Client: My target is an Hpt domain-containing protein from Oceanobacter: MSSPVHFDADSLKLLKDVMEEEFDELIGLFVADSEERLPVMKAALQQQLAGELMSQAHSFKGASGNVCAVTLSEYNRQLEDHLRSASETSQYDWPLLTRLLDEVETEYLAVRRVIDDGL

The starting binder is a nanobody: DVQLVESGGGLVQPGGSLRLSCAASGDIDNIIFMGWYRQAPGKQRELVATIFMFGYTKYADSVKGRFTISRDNAKNTVYLQMNSLRPEDTAVYYCNAVIISSGGIPQKYWGQGTLVTVSS

Structure prediction before any mutation:
Amino acid sequence: MSSPVHFDADSLKLLKDVMEEEFDELIGLFVADSEERLPVMKAALQQQLAGELMSQAHSFKGASGNVCAVTLSEYNRQLEDHLRSASETSQYDWPLLTRLLDEVETEYLAVRRVIDDGL
Amino acid sequence: DVQLVESGGGLVQPGGSLRLSCAASGDIDNIIFMGWYRQAPGKQRELVATIFMFGYTKYADSVKGRFTISRDNAKNTVYLQMNSLRPEDTAVYYCNAVIISSGGIPQKYWGQGTLVTVSS
Repeated sequence: MSSPVHFDADSLKLLKDVMEEEFDELIGLFVADSEERLPVMKAALQQQLAGELMSQAHSFKGASGNVCAVTLSEYNRQLEDHLRSASETSQYDWPLLTRLLDEVETEYLAVRRVIDDGL
Repeated sequence: DVQLVESGGGLVQPGGSLRLSCAASGDIDNIIFMGWYRQAPGKQRELVATIFMFGYTKYADSVKGRFTISRDNAKNTVYLQMNSLRPEDTAVYYCNAVIISSGGIPQKYWGQGTLVTVSS
């Protein structure tokens, strides 16, 4: 019955403390990168460019982790892992991959709202 | 279990150049930023230059156009190319980084410092 955890609160507090005045810059860089990346991921999915989509999910996973966006990072890990497994057999479940990318985007929008409300 | 090792400091005449290096080693999962601070005798430590994830760089106004920060991701190493050095650049230069280890916890690390002396 609990809401999804968007940020790891303890890690985020520590990150803010260690980053000091540079924290807002880091968050701004993450937001800009995410909003350039999501359209690229959607286009890759639409064109069934599995390798490109996997590479983007890998990068988004890392970037999300760096700002303690743990659920967003996990959803990108799941997307990347499904793409990696499918590449080994050349059997892609595109409806599943569509749902996973929808989850990534929905979680990003939730993360963005938390950011906009104030970390 | 992360170490920052600085090198490249020394004595140089005004107008000269030096290149500092800082290599990060140990339990590194991700590097959020690396950069350089400096502290002259009797002064507060001040930011010189940083390089963030995605390659974004920032510089103190006093060094813009003279100093360039760059990164070799394969070696987890940053460089500070210092050109057109002035006596006021004399300071101990410290490498600084925020690094996430395999435990997922971000921590700040500092090097021991390397002395740069600009003297005629």

What does the site look like?

Consultant: It is mostly helical. The target offers hydrophobic L14, L15, V18, M19, L26, L29, F30 and A63, polar N66, and acidic E20, E22, E25 and D33. All three nanobody CDR loops take part. Numbering is sequential along each chain, with no antibody scheme. Every structure here is predicted, and every binding verdict is computed from those structures rather than measured.

Client: Binder Y56, in CDR2, hydrogen-bonds to target E25 and lies against E25 and L29. Is Y56K a predicted upgrade over the start?

Consultant: No, it's a sideways move. Lysine keeps only the L29 contact, suggesting the hydrogen bond is dispensable.

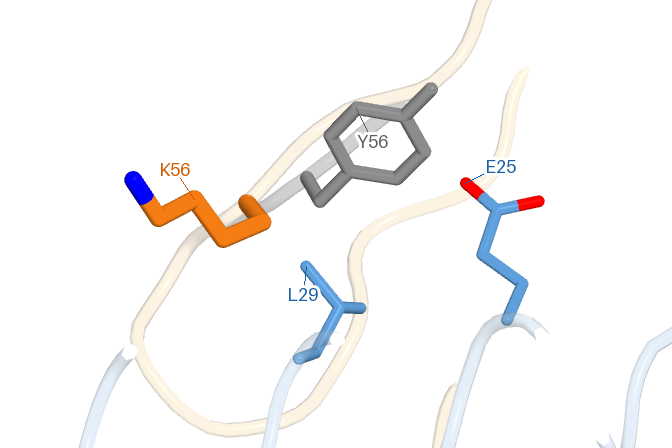
Y56K beside target E25 and L29, with the old side chain gray, the new one orange and target residues blue. These views use one predicted model apiece and draw its polar contacts as dashes; the text follows the consensus of the predictions, so the two can differ.

Client: Would Y56V, replacing that same tyrosine, be expected to outcompete the start?

Consultant: Plausibly not; they look evenly matched. Valine also reaches L29, so a large ring seems unnecessary.

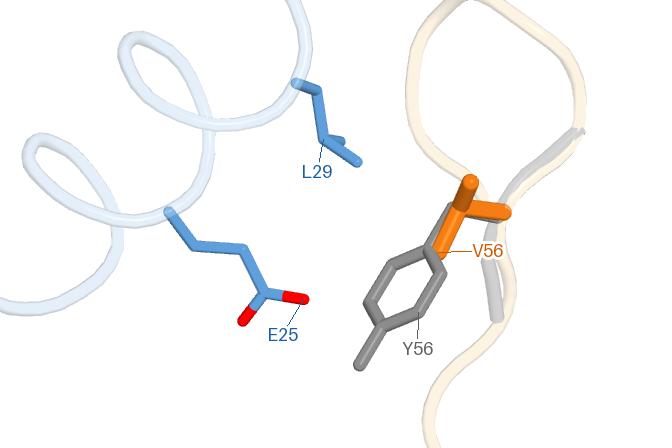
Y56V with target E25 and L29.

Client: Binder I32, in CDR1, touches target M19, L26 and N66. How would I32F change the modelled interaction?

Consultant: It likely wouldn't. The ring trades L26 for L15, while binder F33 gains target E22 and binder I105 gains target L14. The rearrangement brings no evident benefit.

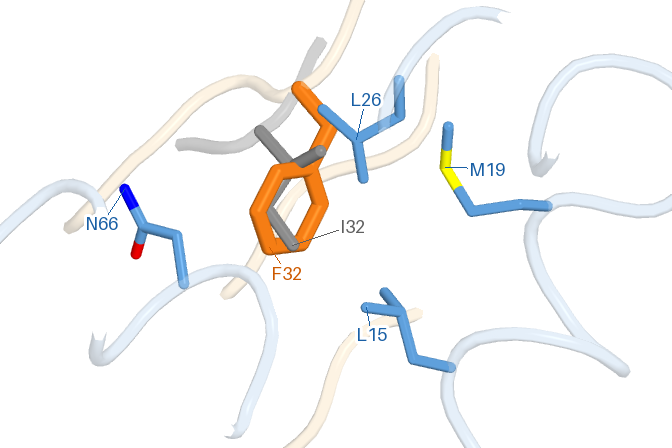
I32F with target L15, M19, L26 and N66.

Client: Binder P106, in CDR3, rests against target L14 and L15. Is P106V a predicted upgrade?

Consultant: No, it's a downgrade. Valine touches target V18 instead of the leucines. Hydrophobicity alone seems insufficient; proline's rigid ring may hold the loop where it fits.

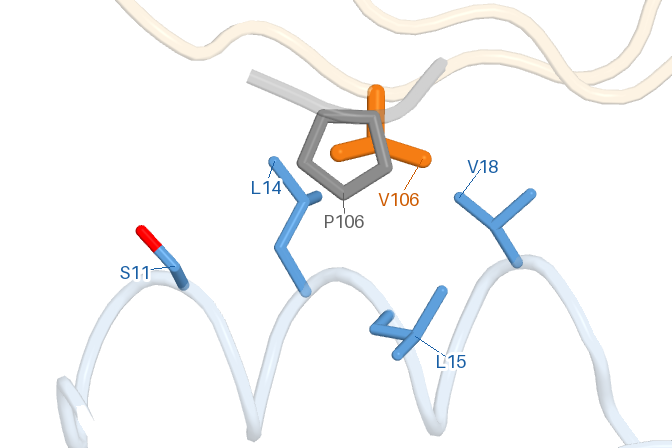
P106V with target S11, L14, L15 and V18.

Client: Would P106N, at that same leucine contact, be expected to outcompete the start?

Consultant: No, plausibly it would lose by a wide margin. Its placement is too uncertain to read contacts from. Asparagine probably sacrifices both rigidity and a nonpolar match to the leucines.

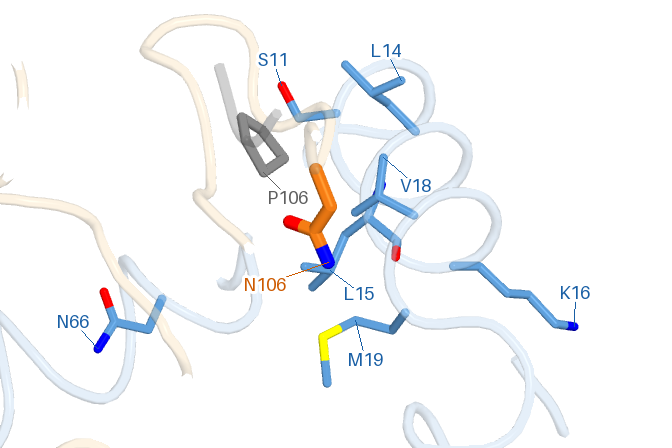
P106N overlaid on the earlier design's pose, near target L14, L15 and V18.

Client: Back to binder Y56, against target E25 and L29. How would Y56T change the modelled interaction?

Consultant: It likely wouldn't. Threonine retains just L29, which even a small side chain can evidently reach.

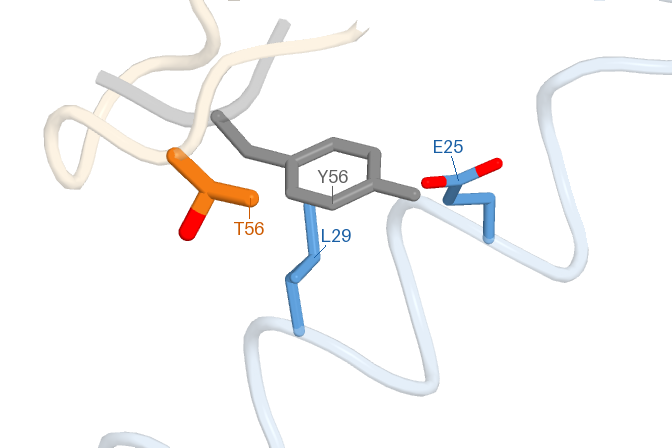
Y56T with target E25 and L29.

Client: Binder V98, in CDR3, touches target V18 and M19. Is V98T a predicted upgrade?

Consultant: No, it's a downgrade. Threonine keeps M19 but loses V18. The shape is similar, but a hydroxyl replaces a methyl, which probably suits these greasy neighbours poorly.

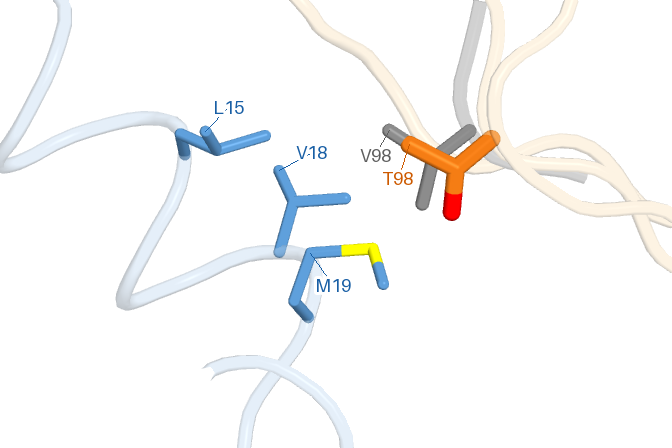
V98T with target L15, V18 and M19.

Client: Binder I100, also in CDR3, leans on target N66. Would I100M be expected to outcompete the start?

Consultant: Yes, plausibly it would, so it becomes the best design so far. Methionine still touches N66. Binder G104 gains a backbone hydrogen bond to target S11, while binder N30 loses its hydrogen bond to N66. The flexible, unbranched side chain may let CDR3 settle better.

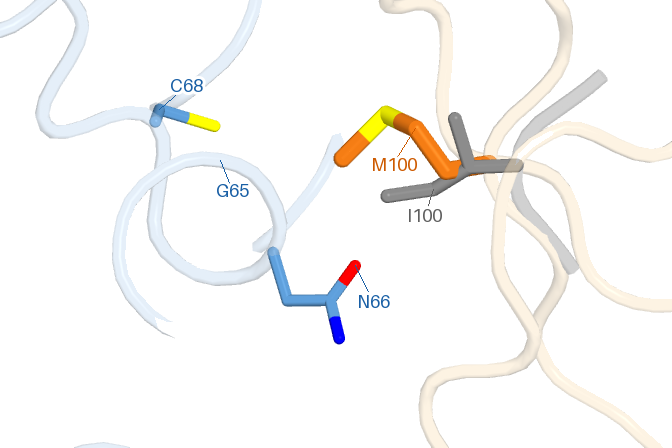
I100M with target G65, N66 and C68.

Client: With M100 in place, binder I32 touches target L26 and N66. How would I32F change the modelled interaction now?

Consultant: It likely wouldn't. Phenylalanine adds target L15 and M19, and binder F33 and P106 gain target E22 and V18, respectively. But binder M100 leaves N66, and the hydrogen bonds from binder G104 to target S11 and binder K108 to the target V18 backbone disappear. Gains and losses may cancel.

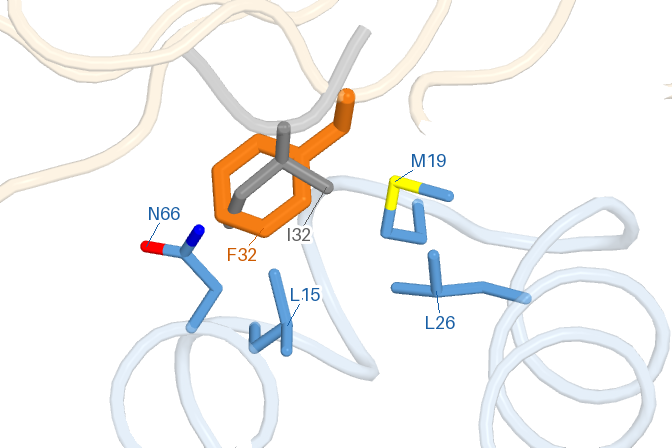
I32F with target L15, M19, L26 and N66.

Client: Binder M53, in CDR2, sits against target L26 and N66. Is M53L a predicted upgrade over the best design so far?

Consultant: No, it's a downgrade. Leucine touches the same residues, so the contacts don't explain it. Its branched shape may fit less comfortably.

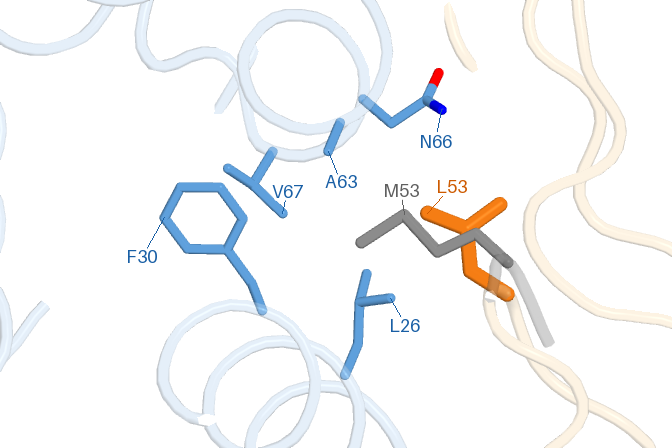
M53L with target L26, F30, A63, N66 and V67.

Client: Binder F52, next door, touches target E22 and L29. Would F52D be expected to outcompete the best design so far?

Consultant: Plausibly not; they look evenly matched. Aspartate only grazes L29, but binder F33 gains target E22 and binder F54 gains target L26, perhaps compensating.

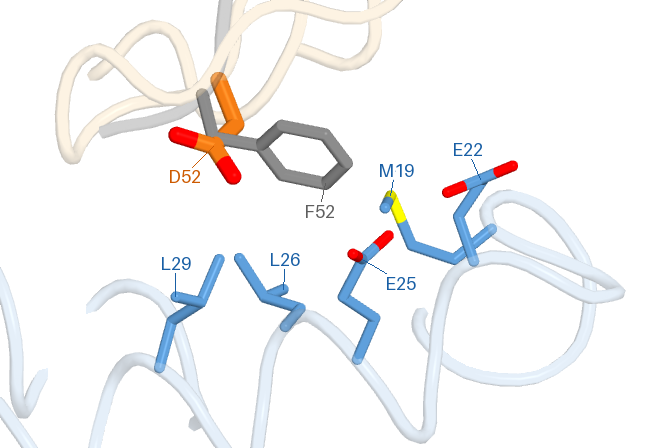
F52D with target E22, E25, L26 and L29.

Client: How would F52Y, adding a hydroxyl to that ring, change the modelled interaction?

Consultant: It likely wouldn't. Tyrosine hydrogen-bonds to target E22 and touches E25 and L29. The new bond may merely replace one to water.

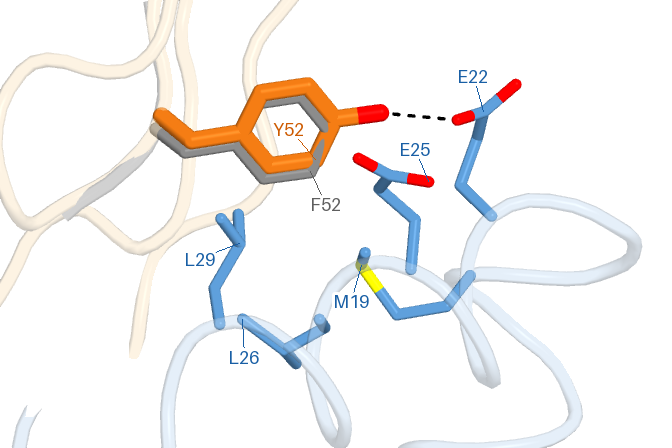
F52Y with target E22, E25, L26 and L29.

Client: Binder F33, in CDR1, touches target M19. Is F33K a predicted upgrade?

Consultant: Yes, it's an upgrade, and I100M+F33K is now the best design so far. Lysine keeps M19, lies along target E22 and forms a salt bridge with it; binder K58 also comes against target E25. A hydrocarbon stem with a positive tip probably suits this border between greasy and acidic surface.

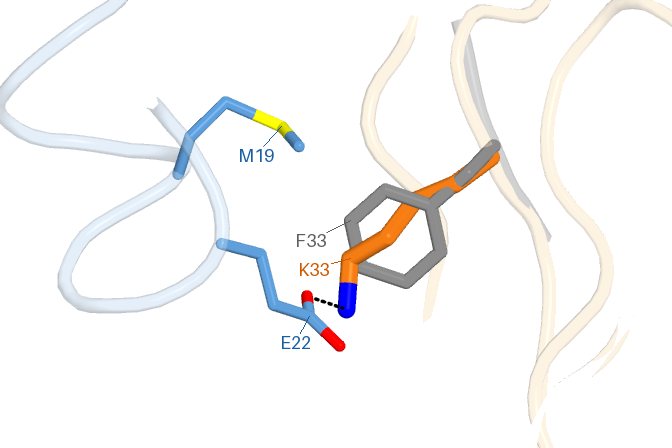
F33K with target M19 and E22.

Client: Binder F52 still touches target E22 and L29. Would F52L be expected to outcompete that design?

Consultant: Plausibly not; they look evenly matched. Leucine keeps only L29, and binder K108 loses its hydrogen bond to the target V18 backbone. Again the ring seems optional.

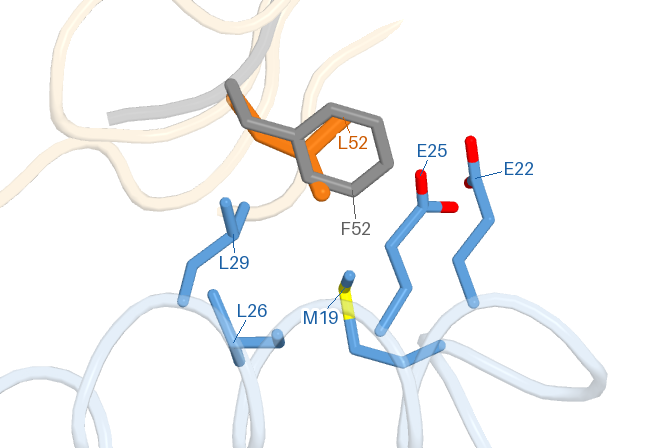
F52L with target E22, E25, L26 and L29.

Client: Binder K58, in CDR2, forms salt bridges with target E22 and E25. How would K58R change the modelled interaction?

Consultant: It likely wouldn't. Arginine pairs with E25 alone, and binder F52 gains contact with E25. Keeping the positive charge may be enough.

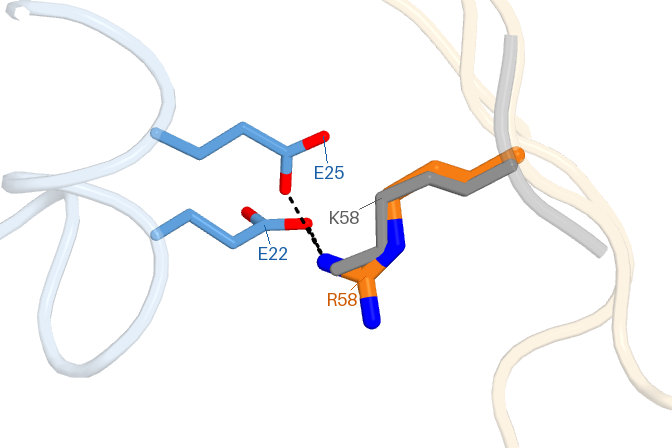
K58R with target E22 and E25.

Client: Binder Y56 still hydrogen-bonds to target E25 and touches L29. Is Y56R a predicted upgrade?

Consultant: No, it's a sideways move. Arginine keeps L29 and forms a salt bridge with E25, which binder F52 now touches too. With K58 already paired to E25, another charge may add little.

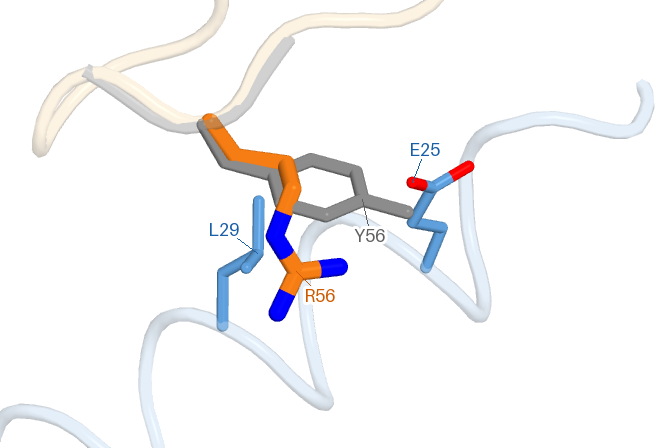
Y56R with target E25 and L29.

Client: Binder N30, in CDR1, rests against target N66. Would N30G be expected to outcompete the best design so far?

Consultant: Yes, plausibly it would, so it is carried forward. Glycine hardly reaches N66, but the backbone of binder I31 now hydrogen-bonds to it. Binder F54 gains target F30, while binder K108 loses its hold on target V18. Removing the side chain may free the loop to approach N66.

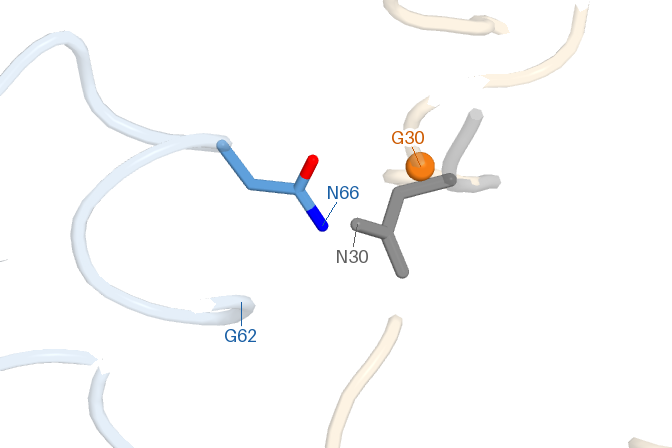
N30G with target G62 and N66.

Client: In this background, binder F52 again touches target E22 and L29. How would F52Y change the modelled interaction?

Consultant: It likely wouldn't. Tyrosine keeps L29 and hydrogen-bonds to E22, but binder K58 loses its salt bridge to E22, possibly an even exchange.

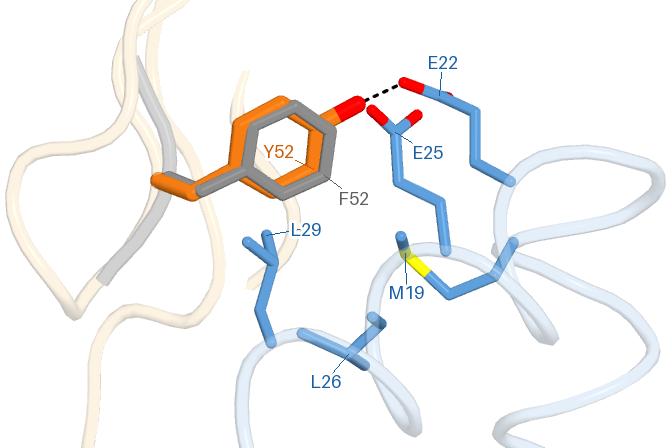
F52Y with target E22, E25, L26 and L29.

Client: Which design comes out best overall?

Consultant: N30G+F33K+I100M. It is predicted to bind far better than the start, with a confidently modelled interface. Its sequence is: DVQLVESGGGLVQPGGSLRLSCAASGDIDGIIKMGWYRQAPGKQRELVATIFMFGYTKYADSVKGRFTISRDNAKNTVYLQMNSLRPEDTAVYYCNAVIMSSGGIPQKYWGQGTLVTVSS

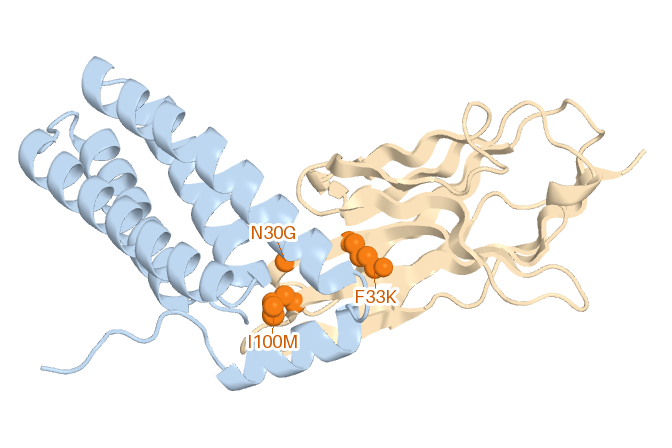
The final complex, with the target pale blue, the binder pale orange and side chains that differ from the start as orange spheres.

Client: So what does this target want from a binder?

Consultant: The predictions favor a close nonpolar fit bordered by positive charge. On the binder, keep P106 against target L14 and L15, V98 against M19, and M53 against L26 and N66. Binder I32 joins that hydrophobic core, with phenylalanine doing about as well. Binder F54 covers target L29, F30, D33 and A63, though no step tests it.

Facing the target's E22 and E25, they favor lysine at binder position 33 and accept lysine or arginine at 58. Around target N66, they favor methionine at binder position 100 and glycine at 30, which come with backbone hydrogen bonds to target S11 and N66, respectively.

They argue against replacing binder P106, especially with asparagine, and against threonine at 98 or leucine at 53. Binder positions 52 and 56 tolerate varied side chains, but adding a hydrogen bond or salt bridge there brings no predicted gain.